Researcher: The target is a LuxR family transcriptional regulator from Catenovulum, possibly just one domain of it.

Target sequence: MLKGLQLLTQREKQVVELILKGYSNKKIANILYVSERTIKFHCSNIYAKCEVGNRNQLFSLLSPSVRIVV

Starting antibody Fv, with heavy (HC) and light (LC) chains each numbered sequentially: VH: QVQLQETGGGLVQPGGSMKISCVTSGFFFIVYYMSWVRQSPGKGLEWVAEIQTEQRGYTTYYAPSVKGRFTVSRDDSQNMVYLQMNNLRAEDTGIYYCAQFDAYLQYYDYWGQGTTVTVSS VL: DIVLTQTPLTLPVSPGQRATISCRASQSLLYKGKNLLNWYQQKPGQPPKLLVHAASKLESGVPARFSGSGSGTDFTLTIHPVEPEDFATYYCQQVLSIPLTFGGGTKLEIK

Backbone model:
């Protein structure tokens, strides 16, 4: 799952960064100067490479809460 | 392709300070926790510090042996991790590794080659 | 702090034989159905290399002669058959709680 992140293109990494900031596909398209359709295409590839089904699953993969402090 | 390289080690006197750095490339740095792990002949492998991602508020954790003396930090724009070490003691001597922590699967995947810190008079 | 006790400290074996390395935790490492214990191999002059995570999950590219087993407090790394490149030091690690801790290591030596 996180190893699938090594397969991301530079553009796909940029899209992931903006997803993590909470931006919509429309906002990401505006920031990157591309169409919303192009962002949806990148998201589809990102989800496939990370083996997740949607944006919420991607966010959960990349923001885990893992520490038990005794 | 994946690279982690520690720099800044050397000889320092007890009570002194030192900052070591880790330059990373070839992986998506901003989604990984980063840690310092040290190794000495007398103590083996010892986890030292962890710094989490921006999404986790850059939360840090320290081993009890270094808490209050060491500060871990990261620069996501430069893909770098730092360890500021103050009030150094002889028991801080060792090889310091920078390591990439997969927080989802919970293991250290990639490690640097290490930088040696020697605390001696 | 969770203490990990590895036995033996030194394990002499001949190539072709079975090596069995034990790691015992001072408390259970089972959390939400996962045993949060990893195994690393370290050769002289090199950093540690991941072999096994979650007690039994073999890392990609690690030979099938390595296997991890155990649950709760008692864990085992098995190498069968031992190959010449396997002579190294092996460490277990718990990732359940802060501080993260390693076992003391087991040095696999040629007999």
């Amino acid at each position: 799952m996180l190893k699938g992140l090594q397969l991301l293109t530079q553009r796909e990494k940029q899209v992931v960064e903006l997803i993590l900031k909470g931006y919509s596909n429309k906002k990401i398209a505006n920031i990157l100067y591309v169409s919303e359709r192009t962002i949806k295409f990148h998201c589809s590839n990102i989800y496939a490479k990370c083996e997740v089904g949607n944006r919420n699953q991607l966010f959960s993969l990349l923001s885990p809460s893992v520490r038990i402090v005794v | 392709q994946v690279q982690l390289q520690e720099t800044g080690g050397g000889l320092v006197q007890p009570g002194g300070s030192m900052k070591i750095s880790c330059v990373t490339s070839g992986f998506f740095f901003i989604v990984y926790y980063m840690s310092w792990v040290r190794q000495s002949p007398g103590k083996g492998l010892e986890w030292v510090a962890e710094i989490q991602t921006e999404q986790r508020g850059y939360t840090t954790y320290y081993a009890p042996s270094v808490k209050g003396r060491f500060t871990v930090s990261r620069d996501d724009s430069q893909n770098m991790v730092y360890l500021q070490m103050n009030n150094l003691r002889a028991e801080d001597t060792g090889i310091y590794y920078c390591a990439q922590f997969d927080a989802y699967l919970q293991y250290y995947d990639y490690w640097g080659q290490g930088t040696t810190v020697t605390v001696s008079s | 702090d969770i203490v990990l006790t590895q036995t033996p400290l030194t394990l002499p074996v001949s190539p072709g034989q079975r090596a069995t390395i034990s790691c015992r935790a001072s408390q259970s490492l089972l959390y939400k159905g996962k045993n949060l214990l990893n195994w690393y191999q370290q050769k002289p002059g090199q950093p540690p290399k991941l072999l096994v995570h979650a007690a039994s999950k073999l890392e990609s590219g690690v030979p099938a002669r390595f296997s991890g087993s155990g649950s709760g407090t008692d864990f085992t790394l098995t190498i069968h058959p031992v190959e010449p490149e396997d002579f190294a030091t092996y460490y277990c690690q718990q990732v359940l709680s802060i501080p993260l801790t390693f076992g003391g290591g087991t040095k696999l030596e040629i007999k």

Modeller: All the structures and binding outcomes here are computed predictions, not assay measurements.

Researcher: What's the verdict on HC p.Asp102Tyr with LC p.Ile98Val?

Modeller: Favorable: predicted binding is stronger, and this mutant becomes the current lead. In CDR-H3, Asp102 only grazes target Leu2, whereas tyrosine lies against both Met1 and Leu2. In CDR-L3, Ile98 rests on target Arg67 and shares a backbone hydrogen bond with Ile68, while the shorter valine just brushes Arg67. Covering the hydrophobic N-terminus may help here, but the substitutions arrive together, so neither can take the credit.

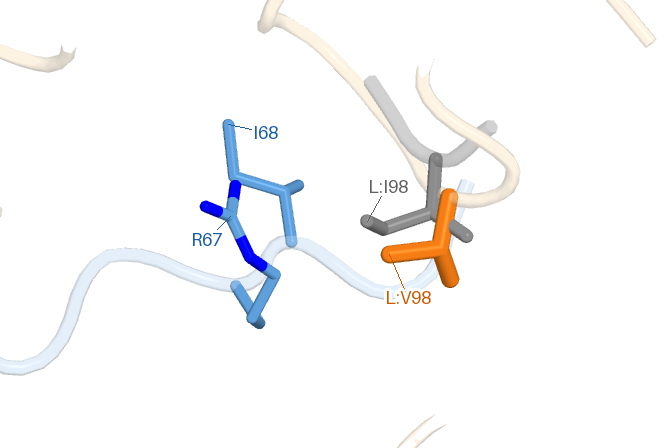
LC p.Ile98Val beside target Arg67 and Ile68, with the old side chain in gray, the new one in orange and target residues in blue. Here and below, any dashes link polar atoms that lie close in one sampled model; the description keeps to bonds found in a majority of the models.

Researcher: Would HC p.Tyr102Ile with LC p.Leu96Met bind any differently from the current lead?

Modeller: Yes, more weakly in the prediction, so both are dropped. HC Tyr102 covers target Met1 and Leu2, and LC Leu96 lightly touches target Ile68. The mutant has no reliable placement, so its contacts are unknown. Branched isoleucine may fit the N-terminus poorly despite being hydrophobic, though the methionine could also be responsible.

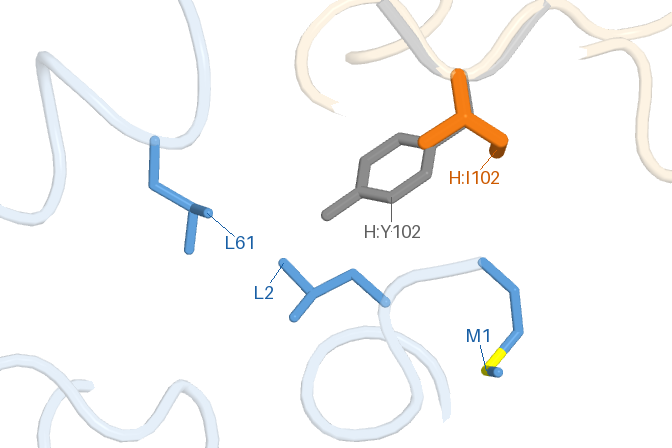
HC p.Tyr102Ile, laid onto the earlier design's pose, with target Met1, Leu2 and Leu61.

Researcher: Does HC p.Tyr102Asp with HC p.Gln106Asn hurt or help?

Modeller: It hurts predicted binding, and the current lead stands. Aspartate removes the ring that sits on target Met1 and Leu2, while asparagine shortens the side chain that reaches target Val66. No trustworthy pose emerges, so I can't divide the loss between these CDR-H3 positions.

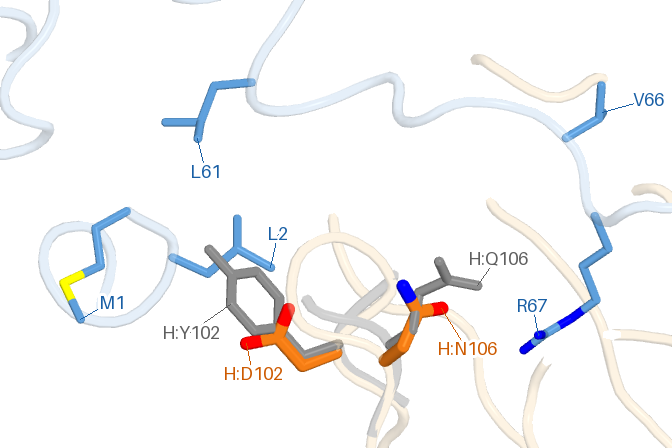
HC p.Tyr102Asp and p.Gln106Asn with target Met1, Leu2, Leu61, Val66 and Arg67.

Researcher: What is the consequence of HC p.Phe27Thr with HC p.Phe101Pro?

Modeller: Decline, and a large predicted one, so neither stays. Phe27 in CDR-H1 only skims target Gln6, but Phe101 in CDR-H3 lies against target Arg67. The mutant's pose is uncertain. An aromatic face suits arginine's long, flat-ended side chain, and proline both removes that face and constrains the backbone, making it a plausible culprit.

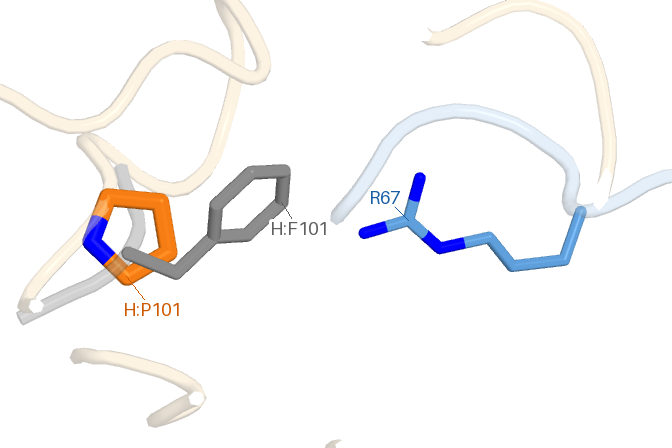
HC p.Phe101Pro beside target Arg67.

Researcher: What's the verdict on HC p.Tyr33Pro, p.Tyr104Arg and p.Asp109Trp together?

Modeller: Unfavorable: modelled binding is much weaker, and all are discarded. In the current lead, HC Tyr33 hydrogen-bonds to the target's Pro64 backbone and leans on Val66. HC Tyr104 rests on target Leu61, and HC Asp109 on target Met1. Proline cannot supply that hydrogen bond, arginine brings charge to a leucine, and tryptophan adds considerable bulk. Without a dependable pose, each is only a possible cause.

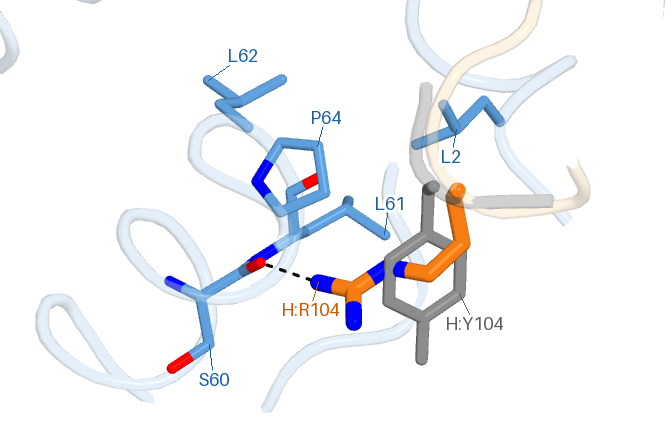
HC p.Tyr104Arg with target Leu2, Ser60, Leu61, Leu62 and Pro64.

Researcher: Would HC p.Tyr32Ser with LC p.Tyr31Leu change binding?

Modeller: Yes, it is predicted to be stronger, and this becomes the current lead. HC Tyr32 grazes target Leu2 and Leu5, and serine merely grazes Met1. In CDR-L1, leucine touches target Ile68 more lightly than tyrosine does. Those contacts don't explain a gain, but others shift. HC Phe27 now meets target Met1, HC Arg56 meets Ser63, and HC Ala103 moves from Val66 to Pro64, while HC Tyr33 slips off Val66. Smaller side chains may let the loops settle differently.

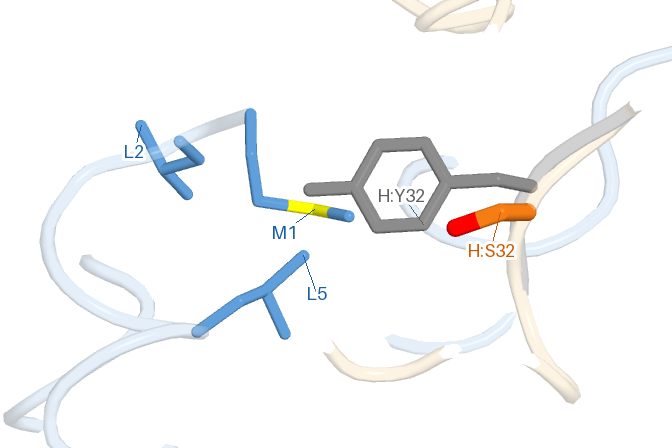
HC p.Tyr32Ser with target Met1, Leu2 and Leu5.

Researcher: Does combining HC p.Ile30Phe, p.Tyr102Asp and p.Tyr104His hurt or help?

Modeller: It helps, according to the prediction, and all three carry forward. Phe30 in CDR-H1 keeps isoleucine's contact with target Glu17 and extends to Leu20. Asp102 gives up target Leu2 but stays on Met1, hydrogen-bonding to its backbone. Tyr104 lies on target Ser60 and Leu61, whereas the smaller histidine sits among Leu2, Leu61 and Pro64 and hydrogen-bonds to the Leu61 backbone.

Elsewhere, HC Glu54 gains a salt bridge to target Lys21, and HC Gln55 leaves Leu20 for Ser63 and the Leu62 backbone, while LC Val98 loses contacts along the target's tail. Aspartate at 102 also appears in an earlier, weaker mutant, so its value may depend on its neighbours, perhaps on His104 taking over Leu2.

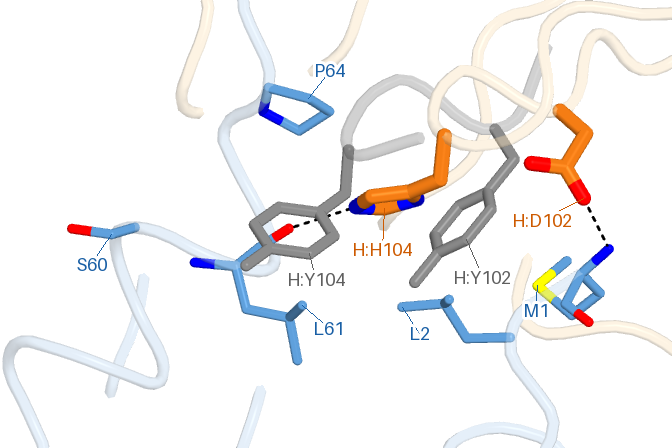
HC p.Tyr104His and p.Tyr102Asp with target Met1, Leu2, Ser60, Leu61 and Pro64.

Researcher: Give me a verdict on HC p.Val31Ile and p.Glu50Tyr with LC p.Ser97Asp.

Modeller: Decline. The predicted drop is large, and the current lead is unchanged. HC Val31 sits against target Leu62, HC Glu50 in CDR-H2 forms a salt bridge with target Arg67, and LC Ser97 has no consistent partner. The mutant can't be placed with confidence. Tyrosine cannot keep the charge pair, which is a likely cost, although isoleucine might also crowd Leu62.

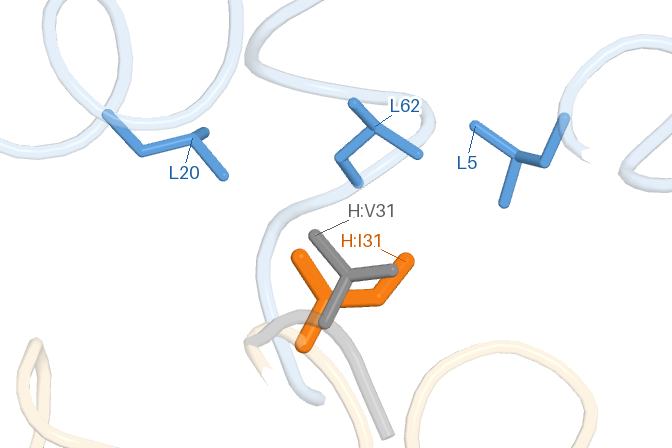
HC p.Val31Ile with target Leu5, Leu20 and Leu62.

Researcher: What's the verdict on HC p.Phe30Tyr with LC p.Leu96Ile?

Modeller: Favorable: binding is expected to strengthen, and this is now the current lead. HC Tyr30 covers target Glu17 and Leu20 just as phenylalanine does, and LC Ile96 loses leucine's faint touch on target Ile68. HC Gln55 trades its hydrogen bond to the target's Leu62 backbone for packing against Leu20 and Phe59. A hydroxyl may suit the partly charged surface around Glu17, but the contacts don't establish which substitution matters.

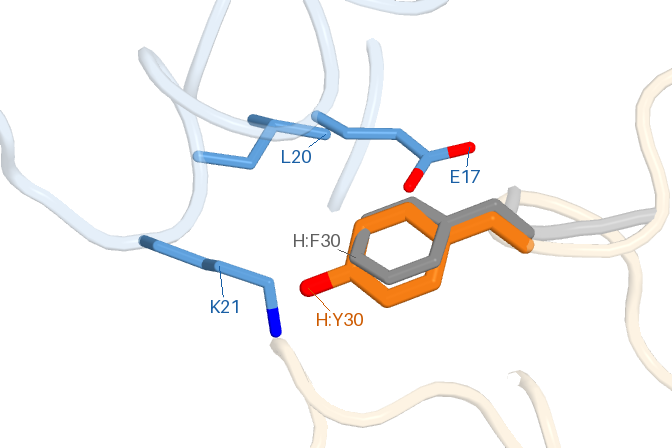
HC p.Phe30Tyr with target Glu17, Leu20 and Lys21.

Researcher: Would HC p.Phe101Arg with HC p.Tyr110Ser bind differently from that design?

Modeller: Yes, far more weakly as modelled, so neither is kept. Phe101 supports target Arg67, while arginine in its place finds no stable partner. Tyr110 hydrogen-bonds to target Gln6, while serine only brushes Met1. The salt bridge from HC Glu50 to Arg67 also goes, as does HC Tyr33's hold on Pro64 and Val66. New contacts with target Met1, Leu2 and Ile68 don't compensate. Positive charge beside Arg67 plausibly repels it and unsettles the surrounding loop.

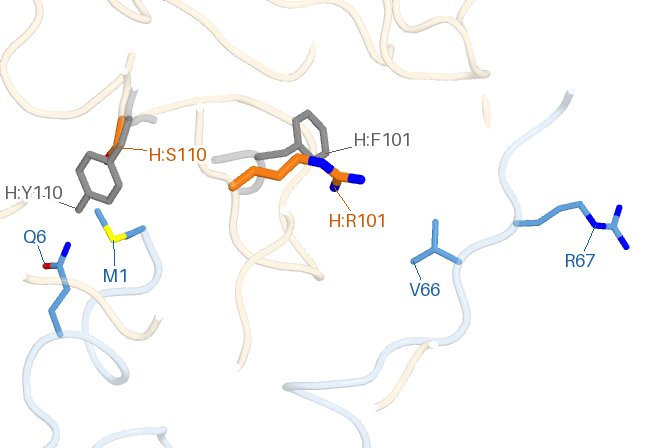
HC p.Tyr110Ser and p.Phe101Arg with target Met1, Gln6, Val66 and Arg67.

Researcher: Does HC p.Tyr30Phe with HC p.Gln55Arg hurt or help?

Modeller: It hurts predicted binding badly, and both are set aside. Phe30 retains target Glu17 and Leu20 and adds Lys21. In CDR-H2, Gln55 sits on target Leu20 and Phe59, whereas arginine keeps Phe59 but swaps Leu20 for Ser63. Farther away, HC His104 loses Pro64 and its Leu61 hydrogen bond, and HC Tyr110 loses its bond to Gln6. Since Phe30 serves in an earlier lead, I suspect that the longer, charged arginine fits this hydrophobic patch poorly, though the lost hydroxyl may contribute.

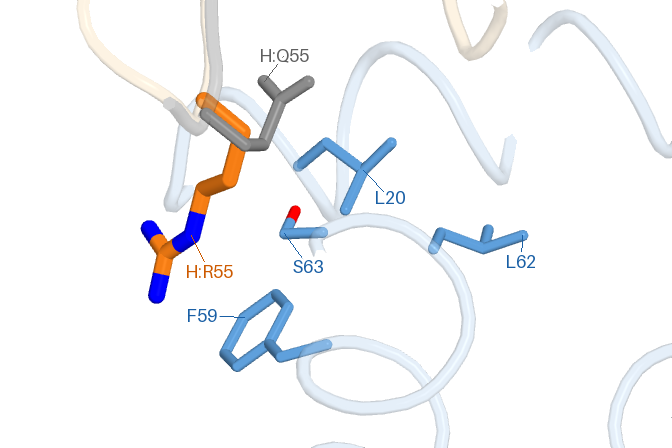
HC p.Gln55Arg with target Leu20, Phe59, Leu62 and Ser63.

Researcher: How would you sum up HC p.Phe28Met, p.Tyr33Asn and p.Phe101Met?

Modeller: Decline, a steep one in the prediction, so none carries forward. Phe28 spans target Leu8, Lys13 and Val16, and methionine misses Leu8. Asn33 loses tyrosine's packing on target Pro64 and Val66, along with the backbone hydrogen bond. Both it and Met101 only skim target Arg67, where Phe101 sits firmly. HC Glu54 and Gln55 also lose their hold on target Lys21, Leu20 and Phe59, despite some new contacts at Lys21 and Pro64. Broad, rigid rings probably fill these surfaces better than slimmer side chains.

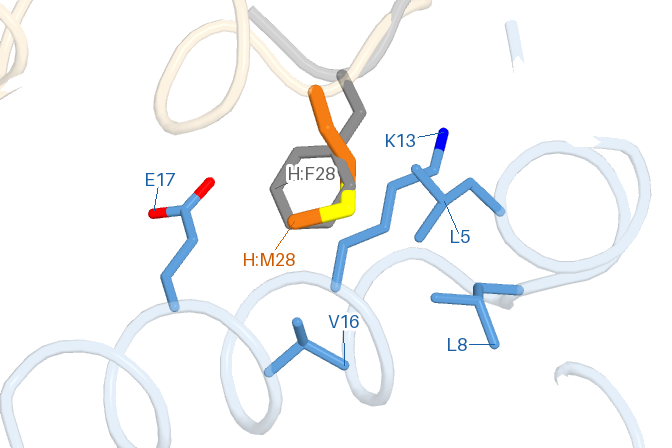
HC p.Phe28Met with target Leu5, Leu8, Lys13, Val16 and Glu17.

Researcher: What's the verdict on HC p.Phe27Met with LC p.Leu100Gln?

Modeller: Unfavorable: computed binding is weaker, and the current lead stays. HC Phe27 lies against target Met1, but methionine only grazes Lys13. LC Leu100 flanks target Arg67, whereas glutamine makes no lasting contact. HC Gln106 also loses target Val66, and HC Tyr110 its hydrogen bond to Gln6. Nonpolar support thins at both ends of the target chain, and either loss could matter.

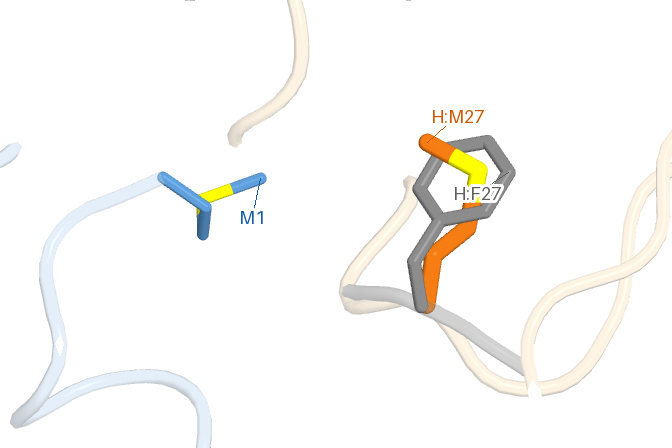
HC p.Phe27Met beside target Met1.

Researcher: Would HC p.Glu54Asp with HC p.Tyr107Arg make any difference?

Modeller: No, predicted binding is essentially the same, so the current lead is retained. Glu54 forms a salt bridge with target Lys21, which the shorter aspartate hardly reaches. Tyr107 only grazes target Met1, and arginine has no regular contact. HC Tyr30 now leans on Lys21, so either the salt bridge contributes little or the other changes offset its loss.

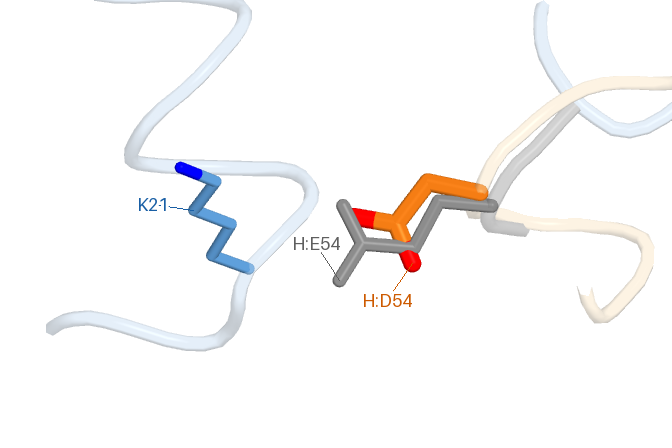
HC p.Glu54Asp beside target Lys21.

Researcher: Does HC p.Tyr30Arg with HC p.Tyr33Thr hurt or help?

Modeller: It hurts, with much weaker predicted binding, and neither is adopted. Tyr30 covers target Glu17 and Leu20, while Tyr33 lies on target Pro64 and Val66 and bonds to the Pro64 backbone. No convincing pose is found for the mutant. Arginine could in principle pair with Glu17, but may cover Leu20 poorly, and threonine is probably too short to replace Tyr33.

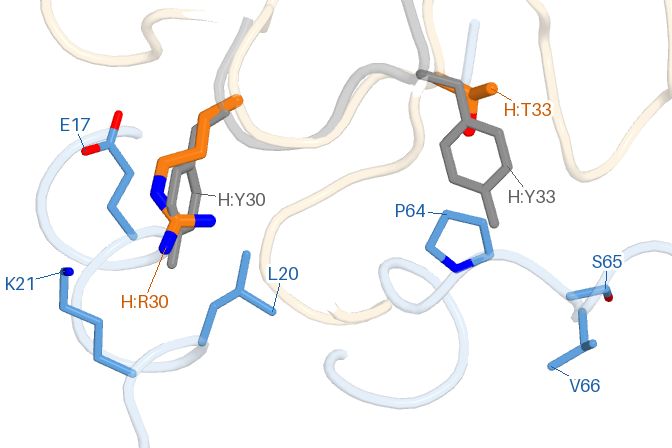
HC p.Tyr30Arg and p.Tyr33Thr with target Glu17, Leu20, Lys21, Pro64, Ser65 and Val66.

Researcher: Which design is best overall?

Modeller: The current lead, which has a confidently modelled interface and is predicted to bind far better than the start. It carries HC p.Ile30Tyr, p.Tyr32Ser and p.Tyr104His, plus LC p.Tyr31Leu, p.Leu96Ile and p.Ile98Val. HC position 102 is back to its original aspartate.

Its sequence is: VH: QVQLQETGGGLVQPGGSMKISCVTSGFFFYVSYMSWVRQSPGKGLEWVAEIQTEQRGYTTYYAPSVKGRFTVSRDDSQNMVYLQMNNLRAEDTGIYYCAQFDAHLQYYDYWGQGTTVTVSS VL: DIVLTQTPLTLPVSPGQRATISCRASQSLLLKGKNLLNWYQQKPGQPPKLLVHAASKLESGVPARFSGSGSGTDFTLTIHPVEPEDFATYYCQQVISVPLTFGGGTKLEIK

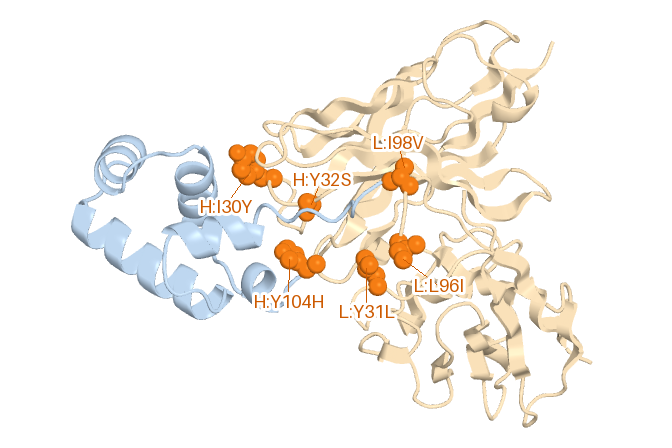
The whole final complex, with the target in pale blue, the binder in pale orange and the side chains that differ from the start as orange spheres.

Researcher: What does this target want from a binder?

Modeller: The predictions favor aromatic side chains on its helical surface and the adjoining loops: HC Phe28 on target Leu8, Lys13 and Val16, HC Tyr30 on Glu17 and Leu20, and HC Phe27 on Met1. Beside them, small HC Val31 fits target Leu62, and neutral HC Gln55 covers Leu20 and Phe59.

For target Arg67, they favor an acidic partner, HC Glu50, with aromatic and aliphatic support from HC Phe101 and LC Leu100. Exposed target backbone suits side chains that can hydrogen-bond: HC Tyr33 and Arg56 at Pro64, HC His104 at Leu61, and HC Asp102 and Asp109 at Met1. HC Tyr110 adds a bond to target Gln6. Smaller residues are accommodated at HC 32 and LC 31, and the salt bridge to target Lys21 looks negotiable.

They argue against removing the rings at HC 28, 33 and 101, losing the acid at HC 50, or placing arginine at HC 30, 55, 101 or 104. Every mutant combines substitutions, so these preferences are inferences rather than isolated effects.